# Designing a minibinder against a Campylobacterales acylphosphatase

The target was an acylphosphatase from Campylobacterales: MKRYRCIVKGVVQGVWYRKHVAEAAEAAGFLGYVQNLPDGSVEAVADMEAERLEEFEKILKKGSPLSQVESIVCEEVPYDTPFHDFRIVR

The starting design was a 77-residue minibinder: NDADLDDGDNDALHNLVMTVGSSSEAARAARGVDARRSVRRIVRRTARRMGVRLSRRELRHVVRLVLRLIAKLRAAQ

Computed backbone of the complex, before any changes:
């Protein structure tokens, strides 16, 4: 079990991106959060086995019907307080 | 700003955009000479039918997103 922090750039704010990602991530059993960042990108942080990172990146790439993902950069970060759901953070 | 409109609490606007933006009527309207005005008319009518009240700002935002969705769906064909 590892924690990944992903930064998603593109047309990803104002298009229900976080709503659709959170729903898909929850349905797939991921625990973590998504948050809009001040620079217009979205931060997605989730706990998973490393083998599932590609699946999580596919969720982030799909986004919402209105989003346009231009880049996703994920990195492993230190494991911290456990997540218990997948939520939208303001 | 537009980020406030997608924070998960505005399902009525989301549903309106998806309903109009996936319709064949709106897709045909978007191909016409006055696409923005035609789509705005459809949005207003659909919003009334759904019981959704729109401010002037919200109407502009919904029309913009509907046109974007139509263009995305067309490009995916």
């Amino acid at each position: 079990m590892k924690r990944y922090r992903c930064i998603v750039k593109g047309v990803v704010q104002g298009v229900w991106y976080r709503k659709h990602v959170a729903e898909a991530a929850e349905a797939a059993g991921f625990l973590g959060y998504v948050q809009n960042l001040p620079d217009g990108s979205v931060e997605a942080v989730a706990d998973m086995e490393a083998e599932r990172l590609e699946e999580f990146e596919k969720i982030l790439k799909k986004g919402s019907p209105l989003s346009q993902v231009e880049s996703i950069v994920c990195e492993e970060v230190p494991y911290d307080t456990p997540f218990h759901d997948f939520r939208i953070v303001r | 700003n537009d980020a406030d409109l997608d924070d998960g609490d505005n399902d009525a606007l989301h549903n309106l955009v998806m309903t109009v933006g996936s319709s064949s009527e709106a897709a045909r309207a978007a191909r016409g000479v006055d696409a923005r005005r035609s789509v705005r008319r459809i949005v207003r009518r659909t919003a009334r039918r759904m019981g959704v009240r729109l401010s002037r700002r919200e109407l502009r935002h919904v029309v913009r997103l509907v046109l974007r969705l139509i263009a995305k769906l067309r490009a995916a064909q």

All structures and binding effects described here were predicted by computer, not measured.

## Binder helices 1 and 2

The first variant carried H14→T in binder helix 2, where the histidine had packed against target W16 and K19 and hydrogen-bonded to H20. The modelled interaction became much weaker. No reliable pose emerged, but threonine was probably too short to replace the ring's contacts.

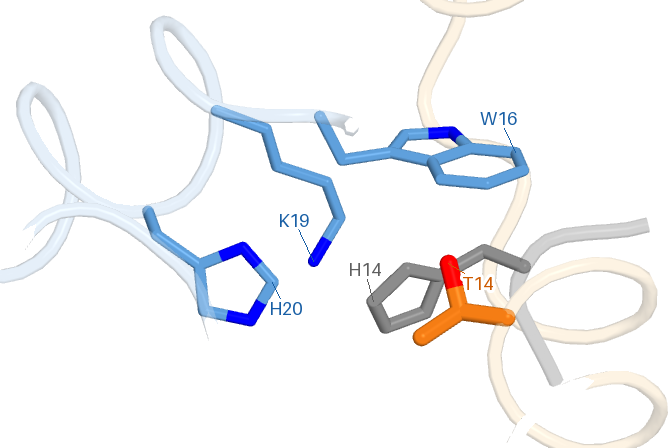
H14→T beside target W16, K19 and H20, with the old side chain gray, the new one orange and target residues blue. Each close-up shows one of several predicted models, with close polar atoms joined by dashes; only those that persist from model to model count as bonds in the text.

H14→N was next combined with D6→T in helix 1. Binder D6 had hydrogen-bonded to the target backbone at G14, V15 and W16, packed against G14 and W16, and formed a salt bridge with R18. This pair weakened the modelled interaction and left the binder's placement uncertain. Losing either the carboxylate or the ring could have been responsible.

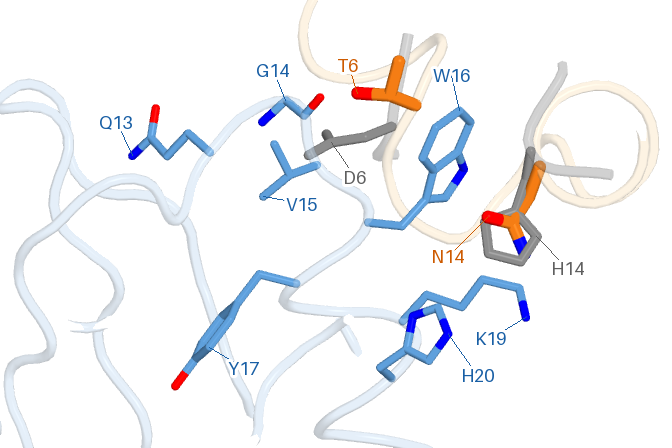
D6→T and H14→N near target G14, V15, W16, K19 and H20.

D4→G removed a helix 1 side chain with no consistent target contact. The modelled interaction was essentially unchanged. Glycine made no contact either, and although binder D7 lost its salt bridge to target R90, there was little apparent cost.

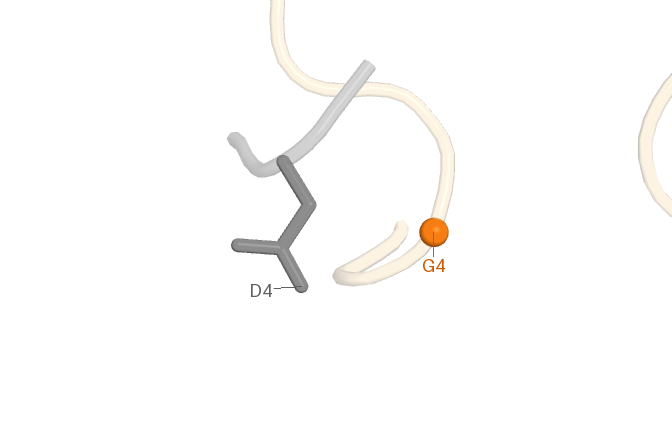
D4→G, with the old binder laid onto the new pose and no target residue close enough to show.

The neighbouring substitution, L5→M, replaced a leucine that only grazed target W16. Predicted binding stayed about level. Methionine grazed W16 too, suggesting that this position contributed little.

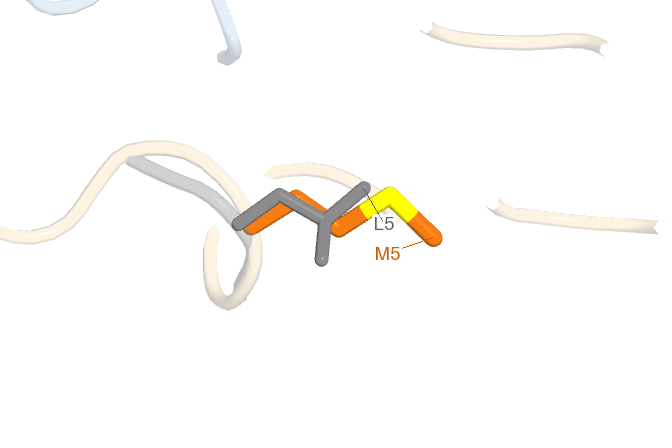
L5→M, with no target residue close enough to show.

Another variant combined D6→L, D11→E and H14→I. Binder D6 and H14 had both contacted target W16 and its neighbours, while D11 in helix 2 had formed a salt bridge with K19. The result was a weaker modelled interaction, without a dependable pose. Glutamate preserved the charge, so the two aliphatic replacements, whose side chains cannot hydrogen-bond, were the likelier causes.

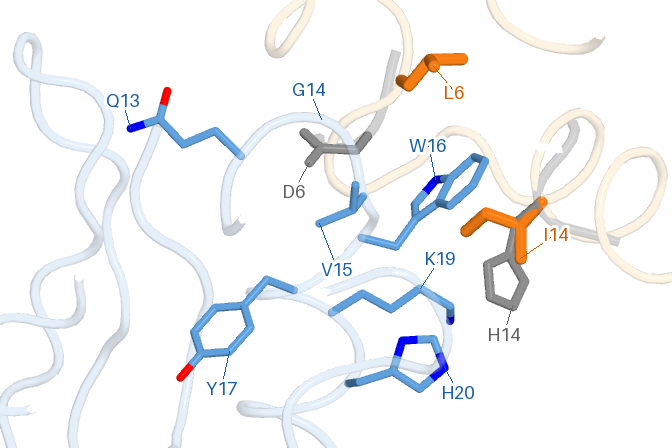
D6→L and H14→I near target G14, V15, W16, K19 and H20.

## Binder helix 5 and the target loop around L66

In helix 5, L65→M replaced a leucine that packed against target W16. The modelled interaction grew much stronger, and this variant became the parent sequence. Methionine reached both W16 and L66 of the target, probably because its longer, unbranched chain fitted between them. Binder H61 also gained packing against target G14, and D7 against R90.

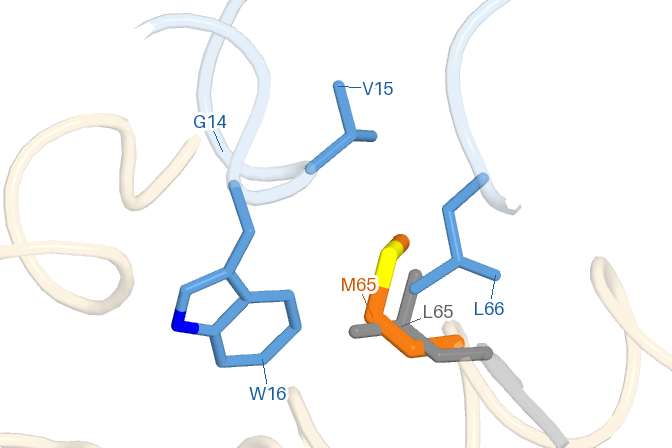
L65→M beside target G14, V15, W16 and L66.

L69→V and K72→F were then introduced together. Binder L69 had packed against target L66, while K72 had packed against P65 and L66 and hydrogen-bonded to the backbone of P65 and S67. A large drop in predicted binding followed. Valine still touched L66, but phenylalanine made no lasting contact, and binder R68 lost its hold on L66. The target's backbone carbonyls here seemed to need hydrogen-bond donors, which phenylalanine could not supply.

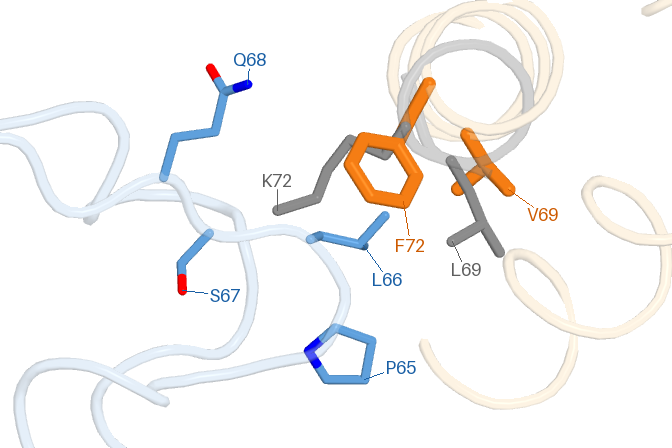
K72→F and L69→V beside target P65, L66, S67 and Q68.

R68→M was paired with L69→Y, again replacing the leucine against target L66. Binder R68 had packed against V11 and L66 and hydrogen-bonded to the L66 backbone. Here too the modelled interaction was far weaker. M68 kept only the L66 packing; Y69 touched P65 and L66, but binder M65 lost W16 and K72 lost L66. Either the missing arginine or the bulky tyrosine may have unsettled the helix.

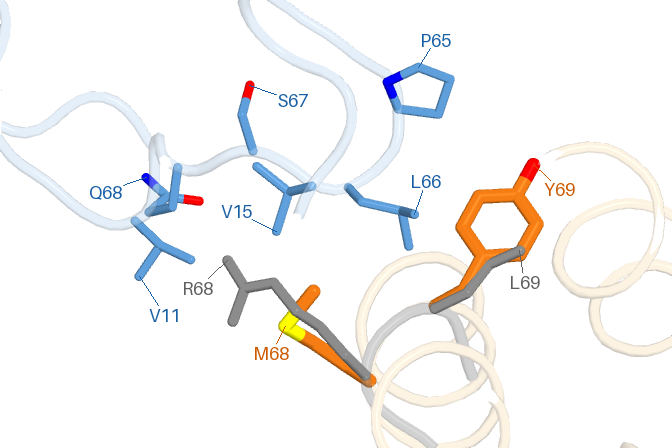
R68→M and L69→Y near target V11, V15, P65 and L66.

## The surfaces around target W16

D11→P, H14→F and R68→I altered both contacting helices. In the parent sequence, D11 paired with target K19, H14 packed against W16, and R68 held V11 and L66. The modelled interaction weakened. Phenylalanine spread across target W16, H20 and P65, but proline lost the salt bridge and isoleucine hardly reached L66. Those losses may have outweighed any benefit from the larger ring.

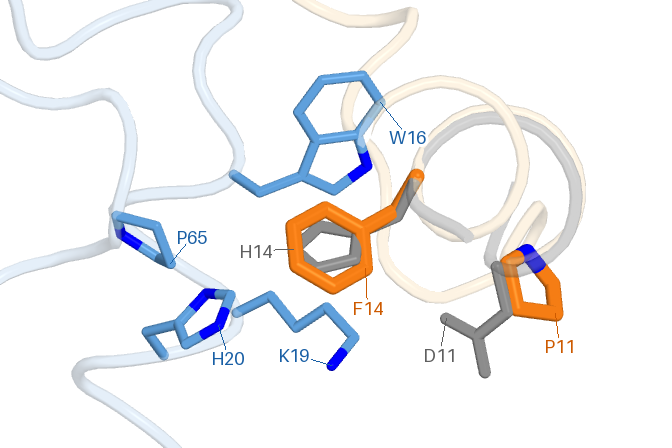
H14→F and D11→P beside target W16, K19, H20 and P65.

H14→F appeared again, with E58→Q and M65→N. Binder H14 had touched target W16, M65 had touched W16 and L66, and E58 in helix 5 had no regular contact. This combination strengthened the modelled interaction and became the parent sequence. F14 packed against target W16, H20, P65 and L66, while N65 kept methionine's packing partners and added a hydrogen bond to the G14 backbone. Q58 remained out of contact. Binder H61 gained W16, and R68 gained V15 but lost its hydrogen bond to L66. Broader ring packing and the new amide bond were both plausible contributors, though neither was tested alone.

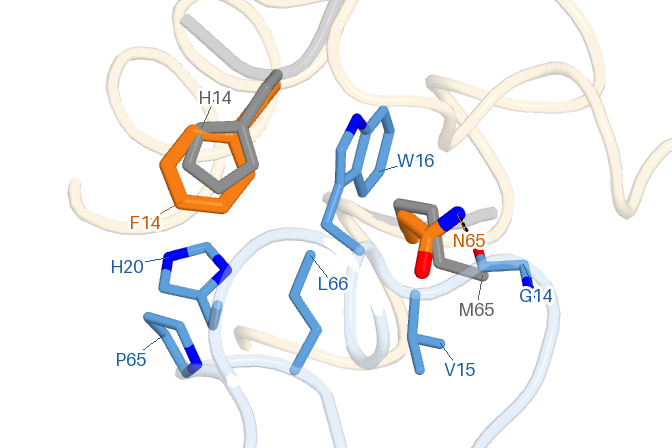
H14→F and M65→N among target G14, V15, W16, H20, P65 and L66.

The next variant carried F14→M, N65→D and R68→K, replacing the ring against target W16 and P65, the amide bonded to G14, and the arginine lying against V11, V15 and L66. Predicted binding fell sharply, and no trustworthy pose was found. Each substitution removed something potentially useful: a flat aromatic face, a hydrogen-bond donor or a broad guanidinium group.

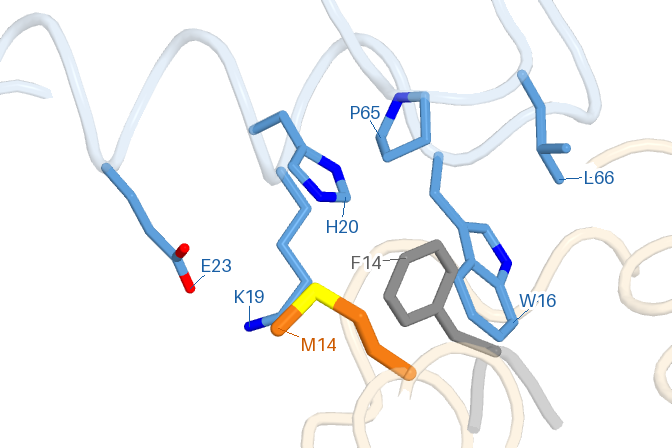
F14→M near target W16, K19, H20, P65 and L66.

A3→F, D7→Y and R68→E followed. Binder A3 in helix 1 had lightly touched target Q13, G14, R18 and N36; D7, in the following loop, had paired with R90; and R68 had packed against V11, V15 and L66. The modelled interaction was greatly weakened. F3 only brushed R18, Y7 exchanged the salt bridge for packing against I88 and R90, and E68 lost contact. Binder N65 also left W16. Glutamate probably suited the nonpolar patch poorly, although its effect was not isolated.

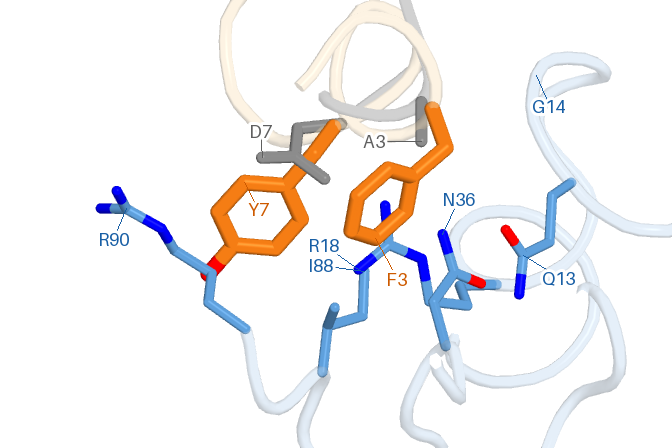
A3→F and D7→Y near target Q13, G14, R18, N36, I88 and R90.

D6→E was combined with L13→F and L69→E. Binder D6 had engaged the target's G14–W16 backbone and R18, L13 in helix 2 had packed against W16, and L69 against L66. The outcome was a much weaker modelled interaction. E6 kept the backbone hydrogen bonds but lost the R18 salt bridge, while F13 and E69 retained their partners. Binder R68 lost L66. Placing a charge against that target leucine may have been costly, as may lengthening the acid at position 6.

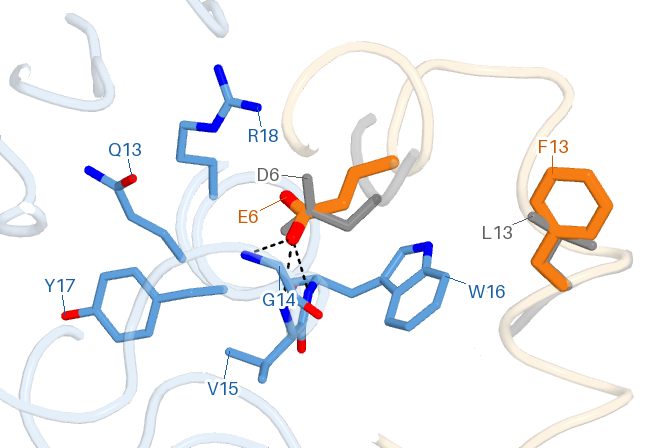
D6→E and L13→F beside target G14, V15, W16 and R18.

## The interface rim and the loop after helix 1

L73→K replaced a helix 5 leucine that made no sustained target contact. The modelled interaction hardly changed. Lysine also stayed clear of the target, which probably explained why the charge was tolerated.

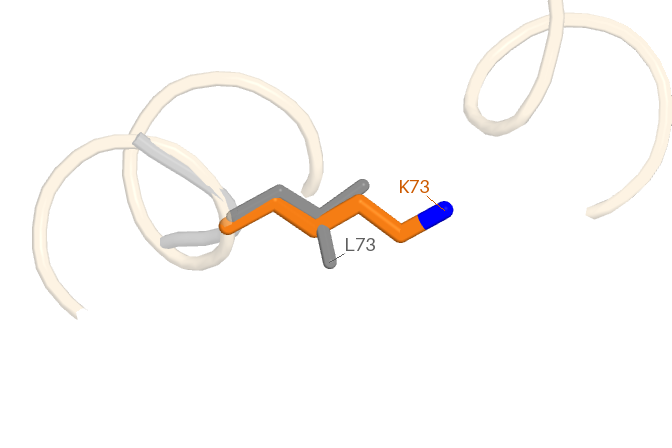
L73→K, with no target residue close enough to show.

In the loop between helices 1 and 2, D9→G removed another side chain without a stable target contact. Predicted binding remained much the same, and glycine gained no contact. The parent sequence was retained.

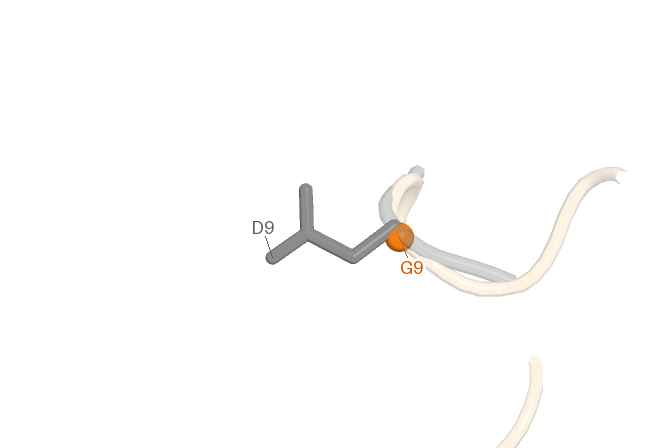
D9→G, with no target residue close enough to show.

D9→G was then paired with N10→S, replacing a loop asparagine that had just brushed target W16. Together they made the modelled interaction stronger, giving a new parent sequence. The backbones of both G9 and S10 hydrogen-bonded to W16, although binder D6 lost its bond to the W16 backbone and H61 lost its W16 packing. Because D9→G alone had been neutral, serine appeared to matter, perhaps helped by glycine's flexibility in reshaping the loop.

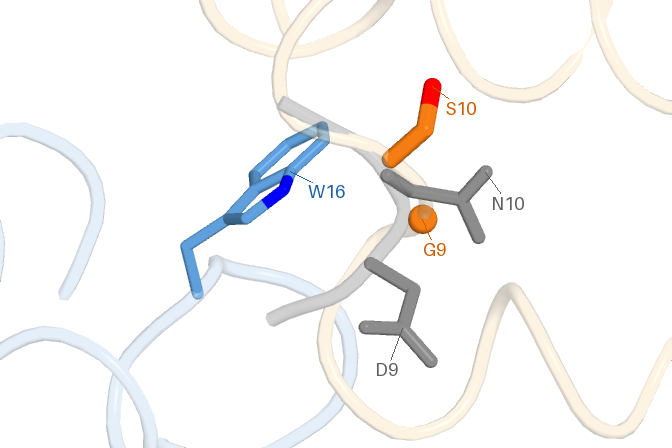
N10→S and D9→G beside target W16.

D7→S and G8→V altered the same loop. Binder D7 now formed a backbone-to-backbone hydrogen bond with target W16 as well as its R90 salt bridge, and G8 lay lightly against G14, V15 and W16. The modelled interaction became weaker. S7 only skimmed R18 and R90, and V8 skimmed R90. Binder D6 and H61 regained their earlier W16 contacts, suggesting that the loop had shifted back, possibly because valine cannot bend as glycine can.

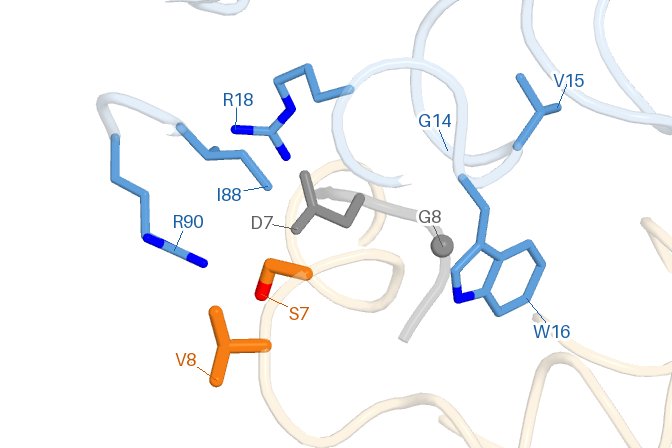
D7→S and G8→V near target G14, V15, W16, R18 and R90.

## Contacts with target G14 and P65

D6→F was introduced with N65→V. In this parent sequence, the D6 backbone hydrogen-bonded to target N36 and the G14 backbone, while N65 bonded to G14 and packed against W16 and L66. The modelled interaction weakened greatly. F6 merely grazed G14, and V65 kept only L66. Binder D7 gained packing against R18 and M18 against L66, but R68 lost L66. Losing the hydrogen bonds around G14 together with the W16 packing was a likely cause.

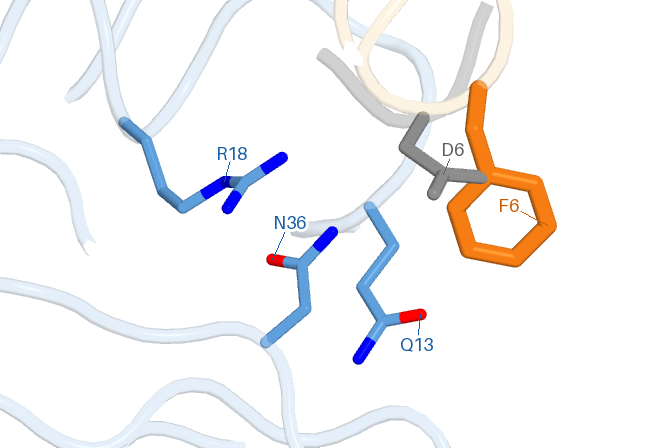
D6→F near target Q13, R18 and N36.

F14→Y, I70→L and K72→E made up a further variant. Binder F14 had packed against target W16, H20, P65 and L66, I70 in helix 5 had no persistent contact, and K72 had bonded to the P65 and S67 backbone. Predicted binding was far weaker. Y14 kept W16 and H20, hydrogen-bonding to the latter, but lost P65 and L66. L70 made no contact, E72 turned to target Q68, and binder R68 lost L66. The new hydrogen bonds apparently could not compensate for releasing the P65–S67 stretch.

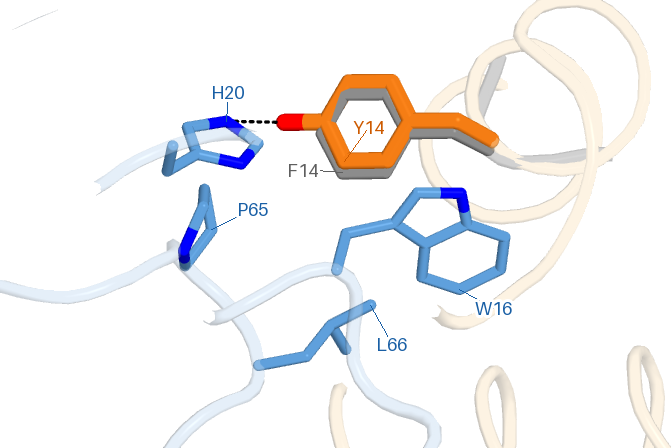
F14→Y beside target W16, H20, P65 and L66.

## The interface as a whole

The best design carried D9→G, N10→S, H14→F, E58→Q and L65→N (by way of methionine). Its modelled interaction was much stronger than that of the starting design, and its interface was predicted with confidence.

Its sequence was: NDADLDDGGSDALFNLVMTVGSSSEAARAARGVDARRSVRRIVRRTARRMGVRLSRRQLRHVVRNVLRLIAKLRAAQ

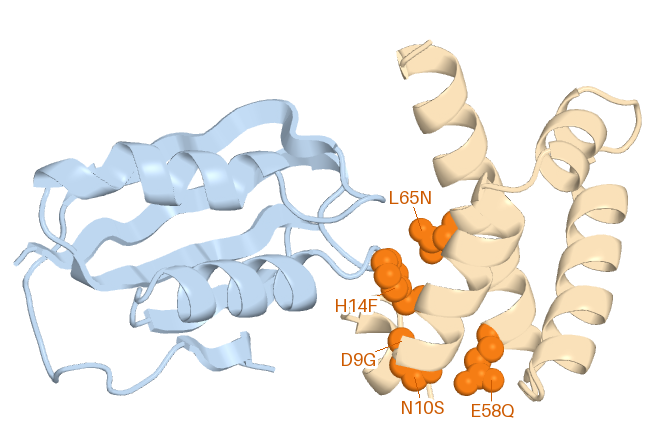
The final complex, with the target pale blue, the binder pale orange and side chains that differ from the start as orange spheres.

The predictions favored a binder that enclosed target W16, P65 and L66 with nonpolar side chains: F14 across all three, supported by L13, V17, M18 and L69. Position 14 did best with a ring, while position 65 suited an unbranched methionine or an asparagine able to bond to the target's G14 backbone. Binder R68 covered target V11, V15 and L66, and K72 donated hydrogen bonds to the P65 and S67 backbone. Aspartates at binder positions 7 and 11 complemented target R90 and K19, D6 sat against G14, and small residues at 8–10 appeared to let the loop's backbone approach W16.

The predictions disfavored variants with non-aromatic residues at binder position 14, acids at 65, 68, 69 or 72, or replacements for D6 or R68, although most of this evidence came from combined substitutions. Single changes at peripheral positions 4, 5, 9 and 73 made little computed difference.